# Substitutions in a minibinder against a bacterial tetratricopeptide repeat-like protein

The target was a bacterial tetratricopeptide repeat-like domain-containing protein.

Target sequence: MKFDYRLPVLIAVLAVASAYYNVTRRAVPPGITQEEHFKRAEELHSKILREDGSIDKNKVREALAEYKLALDASDLRLSAKSHIGAGQMNILEGDTSAAIAEWKNVSVILPGDFESLRAMKSIADAMKENGQKEDAKEWYKKIVSEFGDSKLPQAMKVIVNSTRKEMN

Starting binder sequence: DKEYKEEAIVIVDLAYRFFDSFMEKEEKVSKKNIKRLKKFIKLLEKIVKNTKDSDFIKRFLKESKDLLAAIEEEREQ

Modelled complex:
Amino acid sequence: MKFDYRLPVLIAVLAVASAYYNVTRRAVPPGITQEEHFKRAEELHSKILREDGSIDKNKVREALAEYKLALDASDLRLSAKSHIGAGQMNILEGDTSAAIAEWKNVSVILPGDFESLRAMKSIADAMKENGQKEDAKEWYKKIVSEFGDSKLPQAMKVIVNSTRKEMN
Amino acid sequence: DKEYKEEAIVIVDLAYRFFDSFMEKEEKVSKKNIKRLKKFIKLLEKIVKNTKDSDFIKRFLKESKDLLAAIEEEREQ
């Protein structure tokens, strides 16, 4: 009986190489994959409202999954926008607490910017709709305190003016 | 009992997303996107008309109209 160790050794080498390849093929450079996930999320998000005005709940779920994979992007504006989008998708899935948690990150990431103002407005509006009227008023006050005396682009003025009406 | 709250939230979000793109990229909002926003504002107006407890929707409707006016003003500059 002949026994040839070359074949068992080759099989072992290929098994090790295959295992190493499978483990390492998921390694993706930081930032590139997160930017792609953000772009996928934004495309899905743009399509959640159908032409008849109905909401595509499958695209909401898919956009949320893609935003979650972009939250830690090294590009701070991309990270902030991913938190805004994730919060919006969580609202549409009925998870108000998760939405508020996502939006709270935006002011840490981009203080003083439009994204921060938009996120704070979203927090306050969500709290108001959730029956947390006093908490909502505190957030509306924060908005006016931070943005109310600034010369603002027109879009930011719309948010601040709407906020002043909600404080009453 | 359908309150259309999700639809109102999405329509206001659409208006904000158009403004955010303009503020970031200095690109004017396209006429196609303005037409789309106007279509959804008309949907909100119809919902307000047909919904008894519509204070939530009325707030977002006003906000959407104010955002549309701001978008159109920026386009004219």
């Amino acid at each position: 009986m002949k026994f040839d160790y070359r074949l068992p050794v080759l099989i072992a080498v290929l098994a090790v190489a295959s295992a190493y390849y499978n483990v390492t093929r998921r390694a993706v450079p930081p930032g590139i994959t997160q930017e792609e996930h953000f772009k996928r999320a934004e495309e899905l998000h743009s399509k959640i409202l159908r032409e008849d005005g109905s909401i595509d709940k499958n695209k909401v779920r898919e956009a949320l999954a893609e935003y979650k994979l972009a939250l830690d992007a090294s590009d701070l504006r991309l990270s902030a926008k991913s938190h805004i989008g994730a919060g919006q998708m969580n609202i549409l899935e009925g998870d108000t607490s998760a939405a508020i948690a996502e939006w709270k990150n935006v002011s840490v990431i981009l203080p003083g910017d439009f994204e921060s103002l938009r996120a704070m407005k979203s927090i306050a509006d969500a709290m108001k709709e959730n029956g947390q009227k006093e908490d909502a008023k505190e957030w509306y006050k924060k908005i006016v305190s931070e943005f109310g005396d600034s010369k603002l682009p027109q879009a930011m003025k719309v948010i601040v003016n709407s906020t002043r009406k909600e404080m009453n | 009992d359908k309150e259309y709250k999700e639809e109102a939230i999405v329509i206001v979000d659409l208006a904000y997303r158009f403004f955010d793109s303009f503020m970031e990229k200095e690109e004017k909002v396209s006429k196609k996107n303005i037409k789309r926003l106007k279509k959804f504002i008309k949907l909100l107006e119809k919902i307000v008309k047909n919904t008894k407890d519509s204070d939530f929707i009325k707030r977002f409707l006003k906000e959407s109209k104010d955002l549309l006016a701001a978008i159109e003003e920026e386009r004219e500059q």

All structures and outcomes described here were computed, not measured.

## 1. Asp13 to Ile and Glu73 to Gln

The first candidate changed the binder's Asp13 to Ile and Glu73 to Gln, and it ranked far worse than the starting design. Asp13, in helix 1, had hydrogen-bonded to the target's His45, rested against its Gln88 and formed a salt bridge with its Arg118. Glu73, in helix 3, had only grazed target Gln154.

The altered binder could not be placed reliably, so its contacts were unknown. A hydrocarbon side chain among the polar partners of position 13 seemed the likelier cause, although the substitutions were not separated. The starting sequence remained the working design.

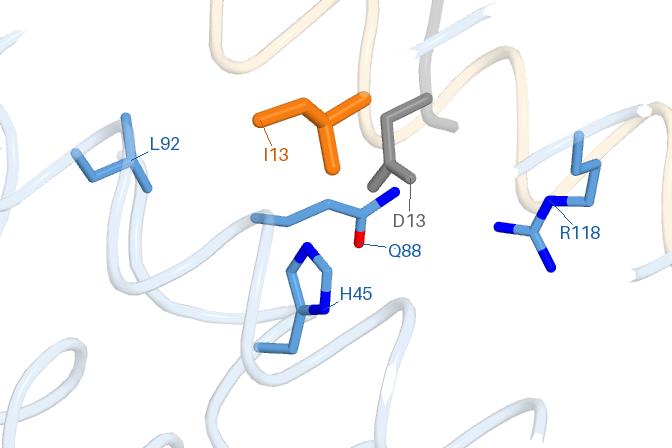
Binder Asp13 to Ile beside target His45, Gln88, Leu92 and Arg118, with the old side chain in gray, the new one in orange and target residues in blue. Only one of the repeated predictions is pictured each time, with dashes for its possible hydrogen bonds; the text follows the consensus of the predictions, so the two can differ.

## 2. Glu7 to Lys

With Glu7 to Lys in helix 1, the binder was predicted to bind better. The glutamate had leaned on Ile55 in a target loop, whereas the lysine lay against Gly53 of the same loop. That stretch of the target includes the acidic Glu51 and Asp52, so a positive side chain may have suited it better, though no salt bridge appeared. Lys7 entered the working design.

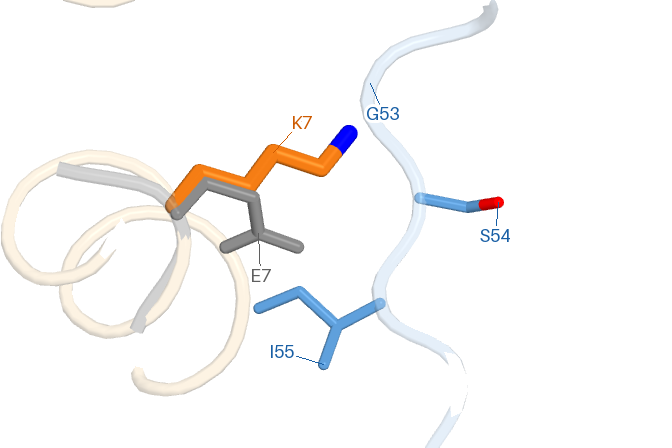
Binder Glu7 to Lys with target Gly53, Ser54 and Ile55.

## 3. Phe19 to Leu

The modelled interface improved on changing Phe19 to Leu in binder helix 1. Both side chains contacted the target's Ala155. Elsewhere, binder Lys7 gained a hydrogen bond to the backbone of target Gly53, while binder Leu67 lost contact with Ala155. The smaller hydrophobic residue may have let the helix settle differently, but the local contacts did not explain the gain. Leu19 was kept.

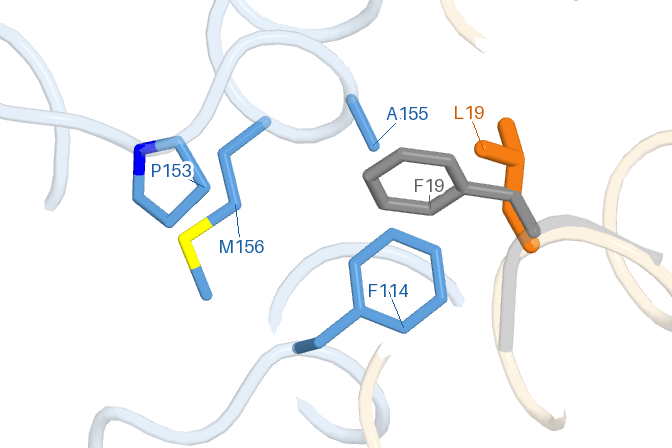
Binder Phe19 to Leu near target Phe114, Pro153, Ala155 and Met156.

## 4. Val10 to Asp, Leu67 to Tyr and Glu73 to Thr

Together, Val10 to Asp, Leu67 to Tyr and Glu73 to Thr were predicted to be very harmful. In binder helix 1, Val10 had nestled among the target's Ile48, Leu49, Ile55 and Leu92. In helix 3, Leu67 had met target Val158, and Glu73 had skimmed target Gln154.

No trustworthy arrangement of the complex emerged. Burying a carboxylate among hydrophobic side chains strips away its water without supplying polar partners, which made Asp10 the main suspect, although the other substitutions could have contributed. None was retained.

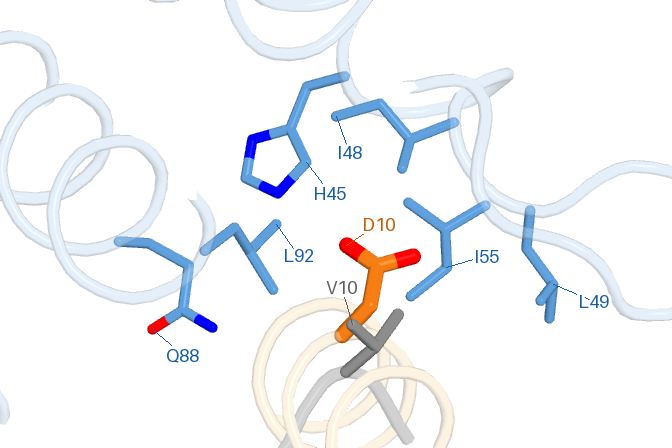
Binder Val10 to Asp among target His45, Ile48, Leu49, Ile55, Gln88 and Leu92.

## 5. Asp20 to Ser and Ala70 to Val

A candidate combining Asp20 to Ser with Ala70 to Val ranked better than the working design. Asp20, in binder helix 1, had formed a salt bridge with target Lys81 but also sat near the negative charge of target Glu115. Serine gave up the salt bridge, hydrogen-bonded to Glu115 and preserved a contact with target Phe114. In helix 3, Val70 kept alanine's contact with target Gln154 and also reached the adjacent Ala155.

Relief of charge repulsion, extra hydrophobic contact or both could have produced the gain. Both substitutions were carried forward.

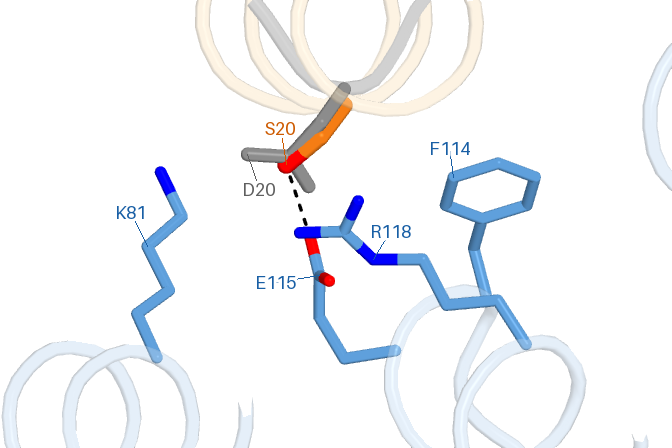
Binder Asp20 to Ser with target Lys81, Phe114, Glu115 and Arg118.

## 6. Met23 to Tyr

Changing Met23 to Tyr in binder helix 1 left the ranking about the same. Methionine had lain across the target's Phe114, Pro153 and Met156. Tyrosine kept Phe114 but exchanged the others for target Ala155, hydrogen-bonding to its backbone. The new interactions apparently just offset the lost ones, and the working design kept Met23.

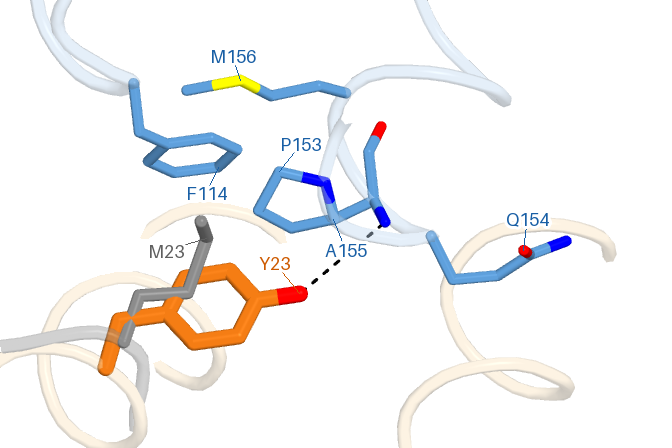
Binder Met23 to Tyr beside target Phe114, Pro153, Ala155 and Met156.

## 7. Phe40 to Gln

After the substitution of Phe40 to Gln in binder helix 2, the modelled interface deteriorated sharply. Phenylalanine had rested on target Leu49, whereas glutamine found no lasting partner, and the binder shifted on the target. Binder Tyr16 lost target Phe114, binder Arg17 lost its hydrogen bond to the backbone of target Glu42, and binder Met23 traded target Met156 for Ala155. Binder Lys38 reached target Val158, but binder Glu24 approached the like-charged target Glu115.

The penalty may have reflected this wider rearrangement more than the missing ring itself. The candidate was set aside.

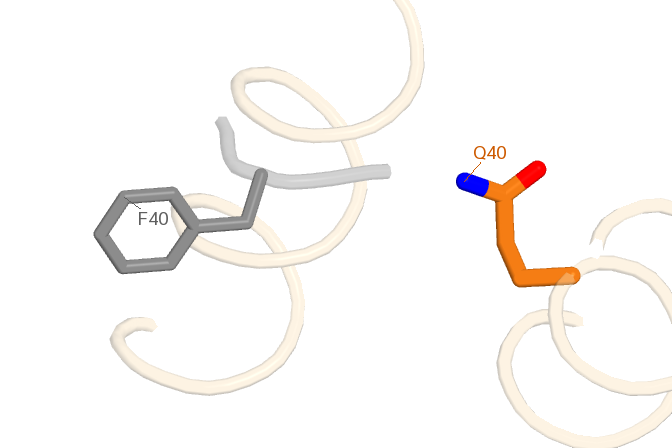
Binder Phe40 to Gln, with the old binder superimposed on the new pose and no target residue near enough to draw.

## 8. Lys7 to Gln and Leu19 to Tyr

Lys7 to Gln and Leu19 to Tyr, both in binder helix 1, were jointly predicted to be harmless but brought no gain. Gln7 preserved the hydrogen bond to the backbone of target Gly53 and also touched target Ile55. Tyr19 met the target's Phe114 and Ala155, as leucine did in the working design.

Binder Glu24 gained a salt bridge with target Arg77 but neared target Glu115. Binder Leu67 regained target Ala155, while binder Met23 lost target Pro153 and Met156. These exchanges seemed to cancel, so Lys7 and Leu19 stayed.

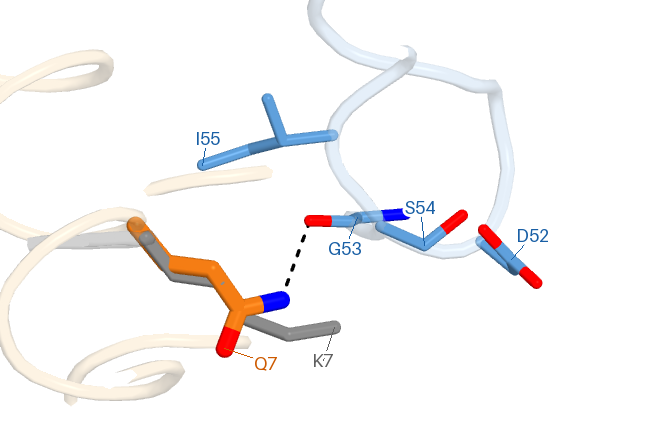
Binder Lys7 to Gln alongside target Asp52, Gly53, Ser54 and Ile55.

## 9. Lys39 to Arg and Phe40 to Glu

The binder carrying Lys39 to Arg and Phe40 to Glu in helix 2 was predicted to bind about as well as the working design. Lys39 had held target Glu51 through a salt bridge and a backbone hydrogen bond, whereas arginine only brushed it. Glu40 still lay against target Leu49, presumably through its methylene groups. Binder Arg36 lost its hydrogen bond to the Leu49 backbone, and binder Val70 gained contact with target Val158.

An aromatic ring at position 40 thus appeared dispensable in this combination. Neither substitution was adopted.

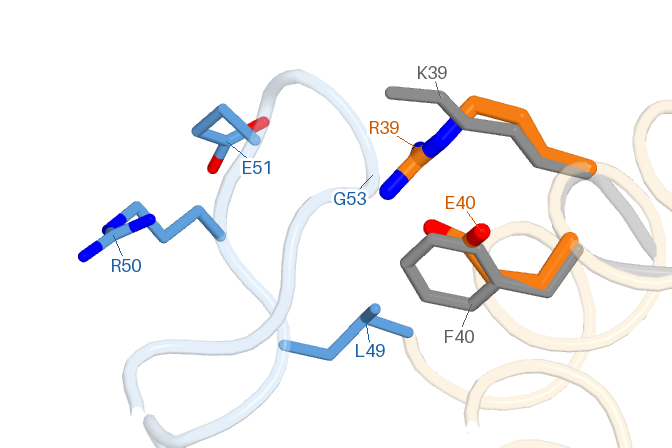
Binder Phe40 to Glu and Lys39 to Arg with target Leu49, Arg50, Glu51 and Gly53.

## 10. Glu6 to Ser

Glu6 to Ser, early in binder helix 1, made no appreciable difference to the ranking. Glutamate had formed a salt bridge with target Lys57 and contacted target Leu92, while the short serine scarcely reached the target's Ile55 and Leu92. The ion pair probably contributed little, as is common where water competes for both charges. Glu6 remained.

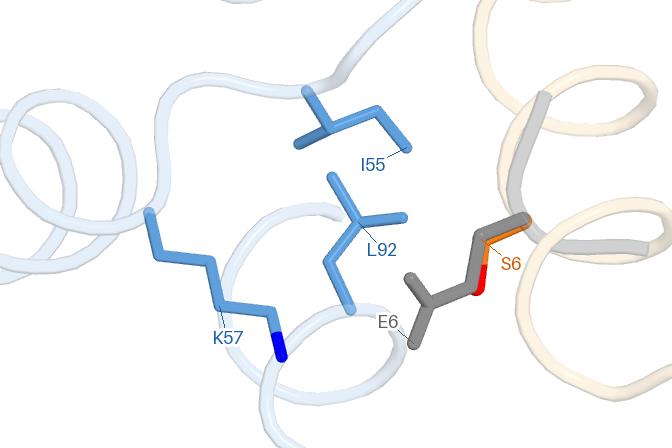
Binder Glu6 to Ser near target Ile55, Lys57 and Leu92.

## 11. Asp13 to Thr

On its own, Asp13 to Thr in binder helix 1 was predicted to be harmful. Threonine reproduced the aspartate's hydrogen bond to target His45 and its contact with target Gln88. Binder Ile11 gained contact with target Leu49 and binder Arg17 hydrogen-bonded to target Ser46, but the binder's Arg36 and Lys39 lost their hydrogen bonds to the target backbone at Leu49 and Glu51.

Removing a negative charge near target Arg118 may have mattered. This was uncertain, because the salt bridge seen at the start was absent from the working design's model at this stage. Asp13 was retained.

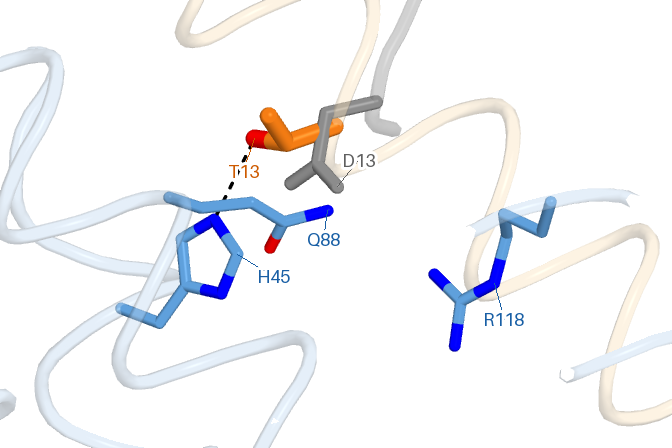
Binder Asp13 to Thr with target His45, Gln88 and Arg118.

## 12. Arg17 to His

The candidate with Arg17 to His in binder helix 1 ranked worse. Arginine had engaged target Glu42 through a salt bridge and a backbone hydrogen bond while lying against target His45. Histidine made only glancing contact with these residues and target Arg118. Binder Ser20 gained a hydrogen bond to target Lys81 but left target Phe114, and binder Arg36 lost its bond to the backbone of target Leu49.

Shorter and mostly uncharged, histidine probably could not replace arginine's reach or charge. The working design was unchanged.

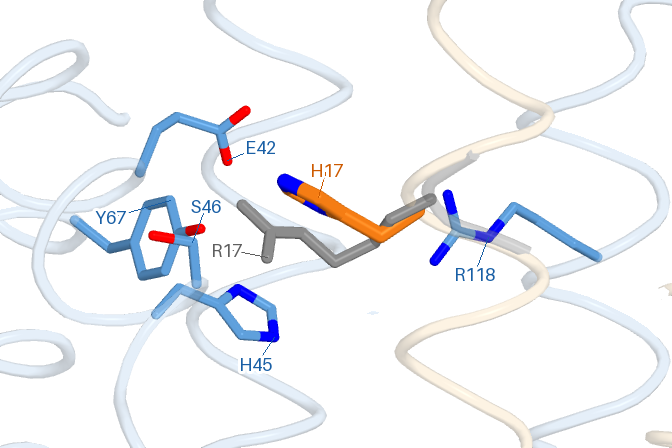
Binder Arg17 to His among target Glu42, His45, Ser46, Tyr67 and Arg118.

## 13. Val10 to Ile, Ser21 to Phe and Phe40 to Gln

The combination of Val10 to Ile, Ser21 to Phe and Phe40 to Gln was predicted to be helpful. In binder helix 1, Ile10 occupied valine's place among target Ile48, Leu49, Ile55 and Leu92, and position 21 had no persistent target contact before or after. In helix 2, Gln40 this time maintained contact with Leu49. The binder's Lys7 and Ile11 picked up target Ile55 and Leu49 respectively, while its Arg36 and Lys39 lost backbone hydrogen bonds to target Leu49 and Glu51.

Isoleucine's extra carbon may have filled the hydrophobic patch more fully, but no substitution could be credited individually. The contrast with candidate 7 suggested that the effect of Gln40 depended on its surroundings. All three joined the working design.

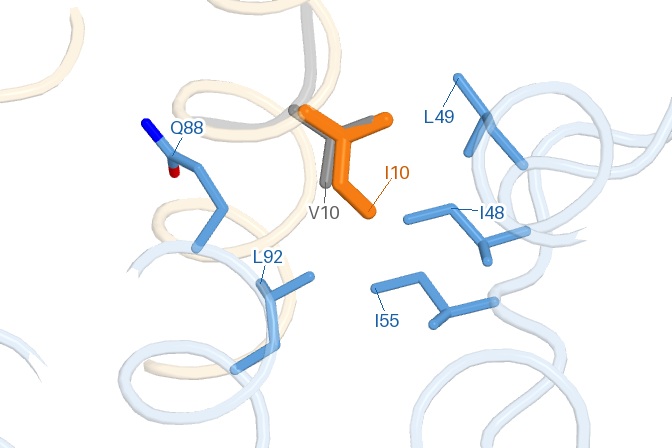
Binder Val10 to Ile among target Ile48, Leu49, Ile55, Gln88 and Leu92.

## 14. Gln77 to Ser

Predicted binding was essentially unchanged by Gln77 to Ser. Neither side chain, at the binder's nonhelical C-terminus, made sustained contact with the target, which was consistent with the lack of effect. Gln77 was left in place.

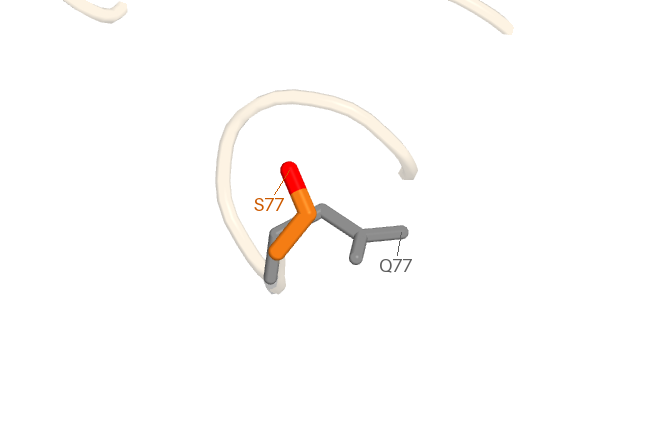
Binder Gln77 to Ser, with no target residue close enough to be shown.

## 15. Met23 to Tyr, Lys38 to Gln and Arg75 to Asn

With Met23 to Tyr, Lys38 to Gln and Arg75 to Asn, the candidate ranked about level with the working design. Binder Tyr23 again contacted target Ala155 and hydrogen-bonded to its backbone, keeping the target's Phe114 and Pro153 but not Met156. Binder Ser20 lost contact with Phe114. Position 38 in helix 2 and position 75 in helix 3 had no stable target partners in either form. As in candidate 6, tyrosine looked like an even trade, and none of the substitutions was kept.

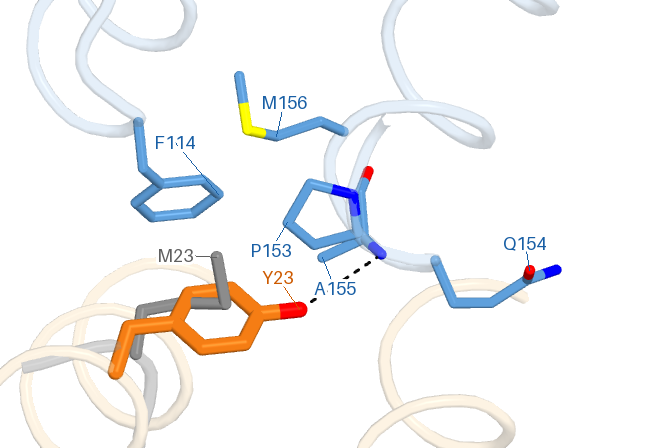
Binder Met23 to Tyr with target Phe114, Pro153, Gln154, Ala155 and Met156.

## 16. Glu6 to Ser, Asp13 to Asn and Glu24 to Gly

A binder bearing Glu6 to Ser, Asp13 to Asn and Glu24 to Gly, all in helix 1, was predicted to bind far worse. Ser6 lost the salt bridge with target Lys57. Asn13 still hydrogen-bonded to target Gln88 but lacked aspartate's hydrogen bond to target His45 and salt bridge with target Arg118. Gly24 gave up a contact with target Arg77 and a salt bridge with target Lys81. New contacts from binder Lys7, Arg17 and Asp66 to target Leu49, Glu42 and Val158, respectively, did not compensate.

Since Ser6 alone had been tolerated, suspicion fell on Asn13, Gly24 or both, especially as glycine also tends to destabilize helices. The candidate was dropped.

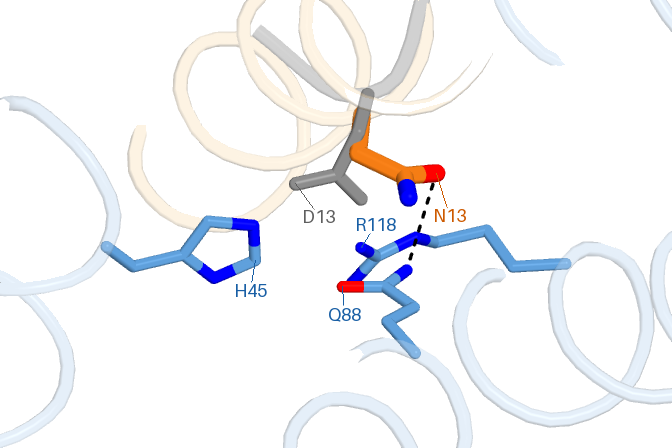
Binder Asp13 to Asn beside target His45, Gln88 and Arg118.

## The final design

Candidate 13 was the best overall and ranked far better than the start, with a confidently predicted interface. It carried Glu7 to Lys, Val10 to Ile, Phe19 to Leu, Asp20 to Ser, Ser21 to Phe, Phe40 to Gln and Ala70 to Val.

Final binder sequence: DKEYKEKAIIIVDLAYRFLSFFMEKEEKVSKKNIKRLKKQIKLLEKIVKNTKDSDFIKRFLKESKDLLAVIEEEREQ

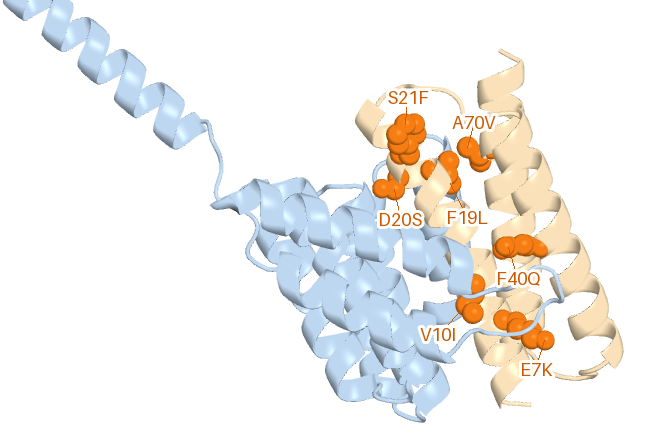
The whole final complex, with the target in pale blue, the binder in pale orange and side chains that differ from the start as orange spheres.

## What the predictions favored for this target

Binder helix 1 carried most of the modelled interface. The predictions favored a branched hydrophobic residue at position 10, facing target Ile48, Leu49, Ile55 and Leu92. Alongside it, they favored aspartate at 13 for target His45, Gln88 and Arg118, and arginine at 17 for target Glu42. Around the target's Phe114 and Ala155, leucine at 19 and methionine at 23 served well, and tyrosines offered no advantage.

At binder position 7, a hydrogen-bond donor for the backbone of target Gly53 was preferred to glutamate. A small neutral polar residue at 20 and valine at 70 were favored as a pair. Positions 6 and 77 tolerated serine, while position 40 accepted polar residues in combinations that preserved its contact with target Leu49.

The predictions argued against replacing binder Asp13, shortening Arg17 or introducing Gln40 alone. They also cautioned against a charge at position 10 and glycine at 24, although each was seen only alongside other substitutions.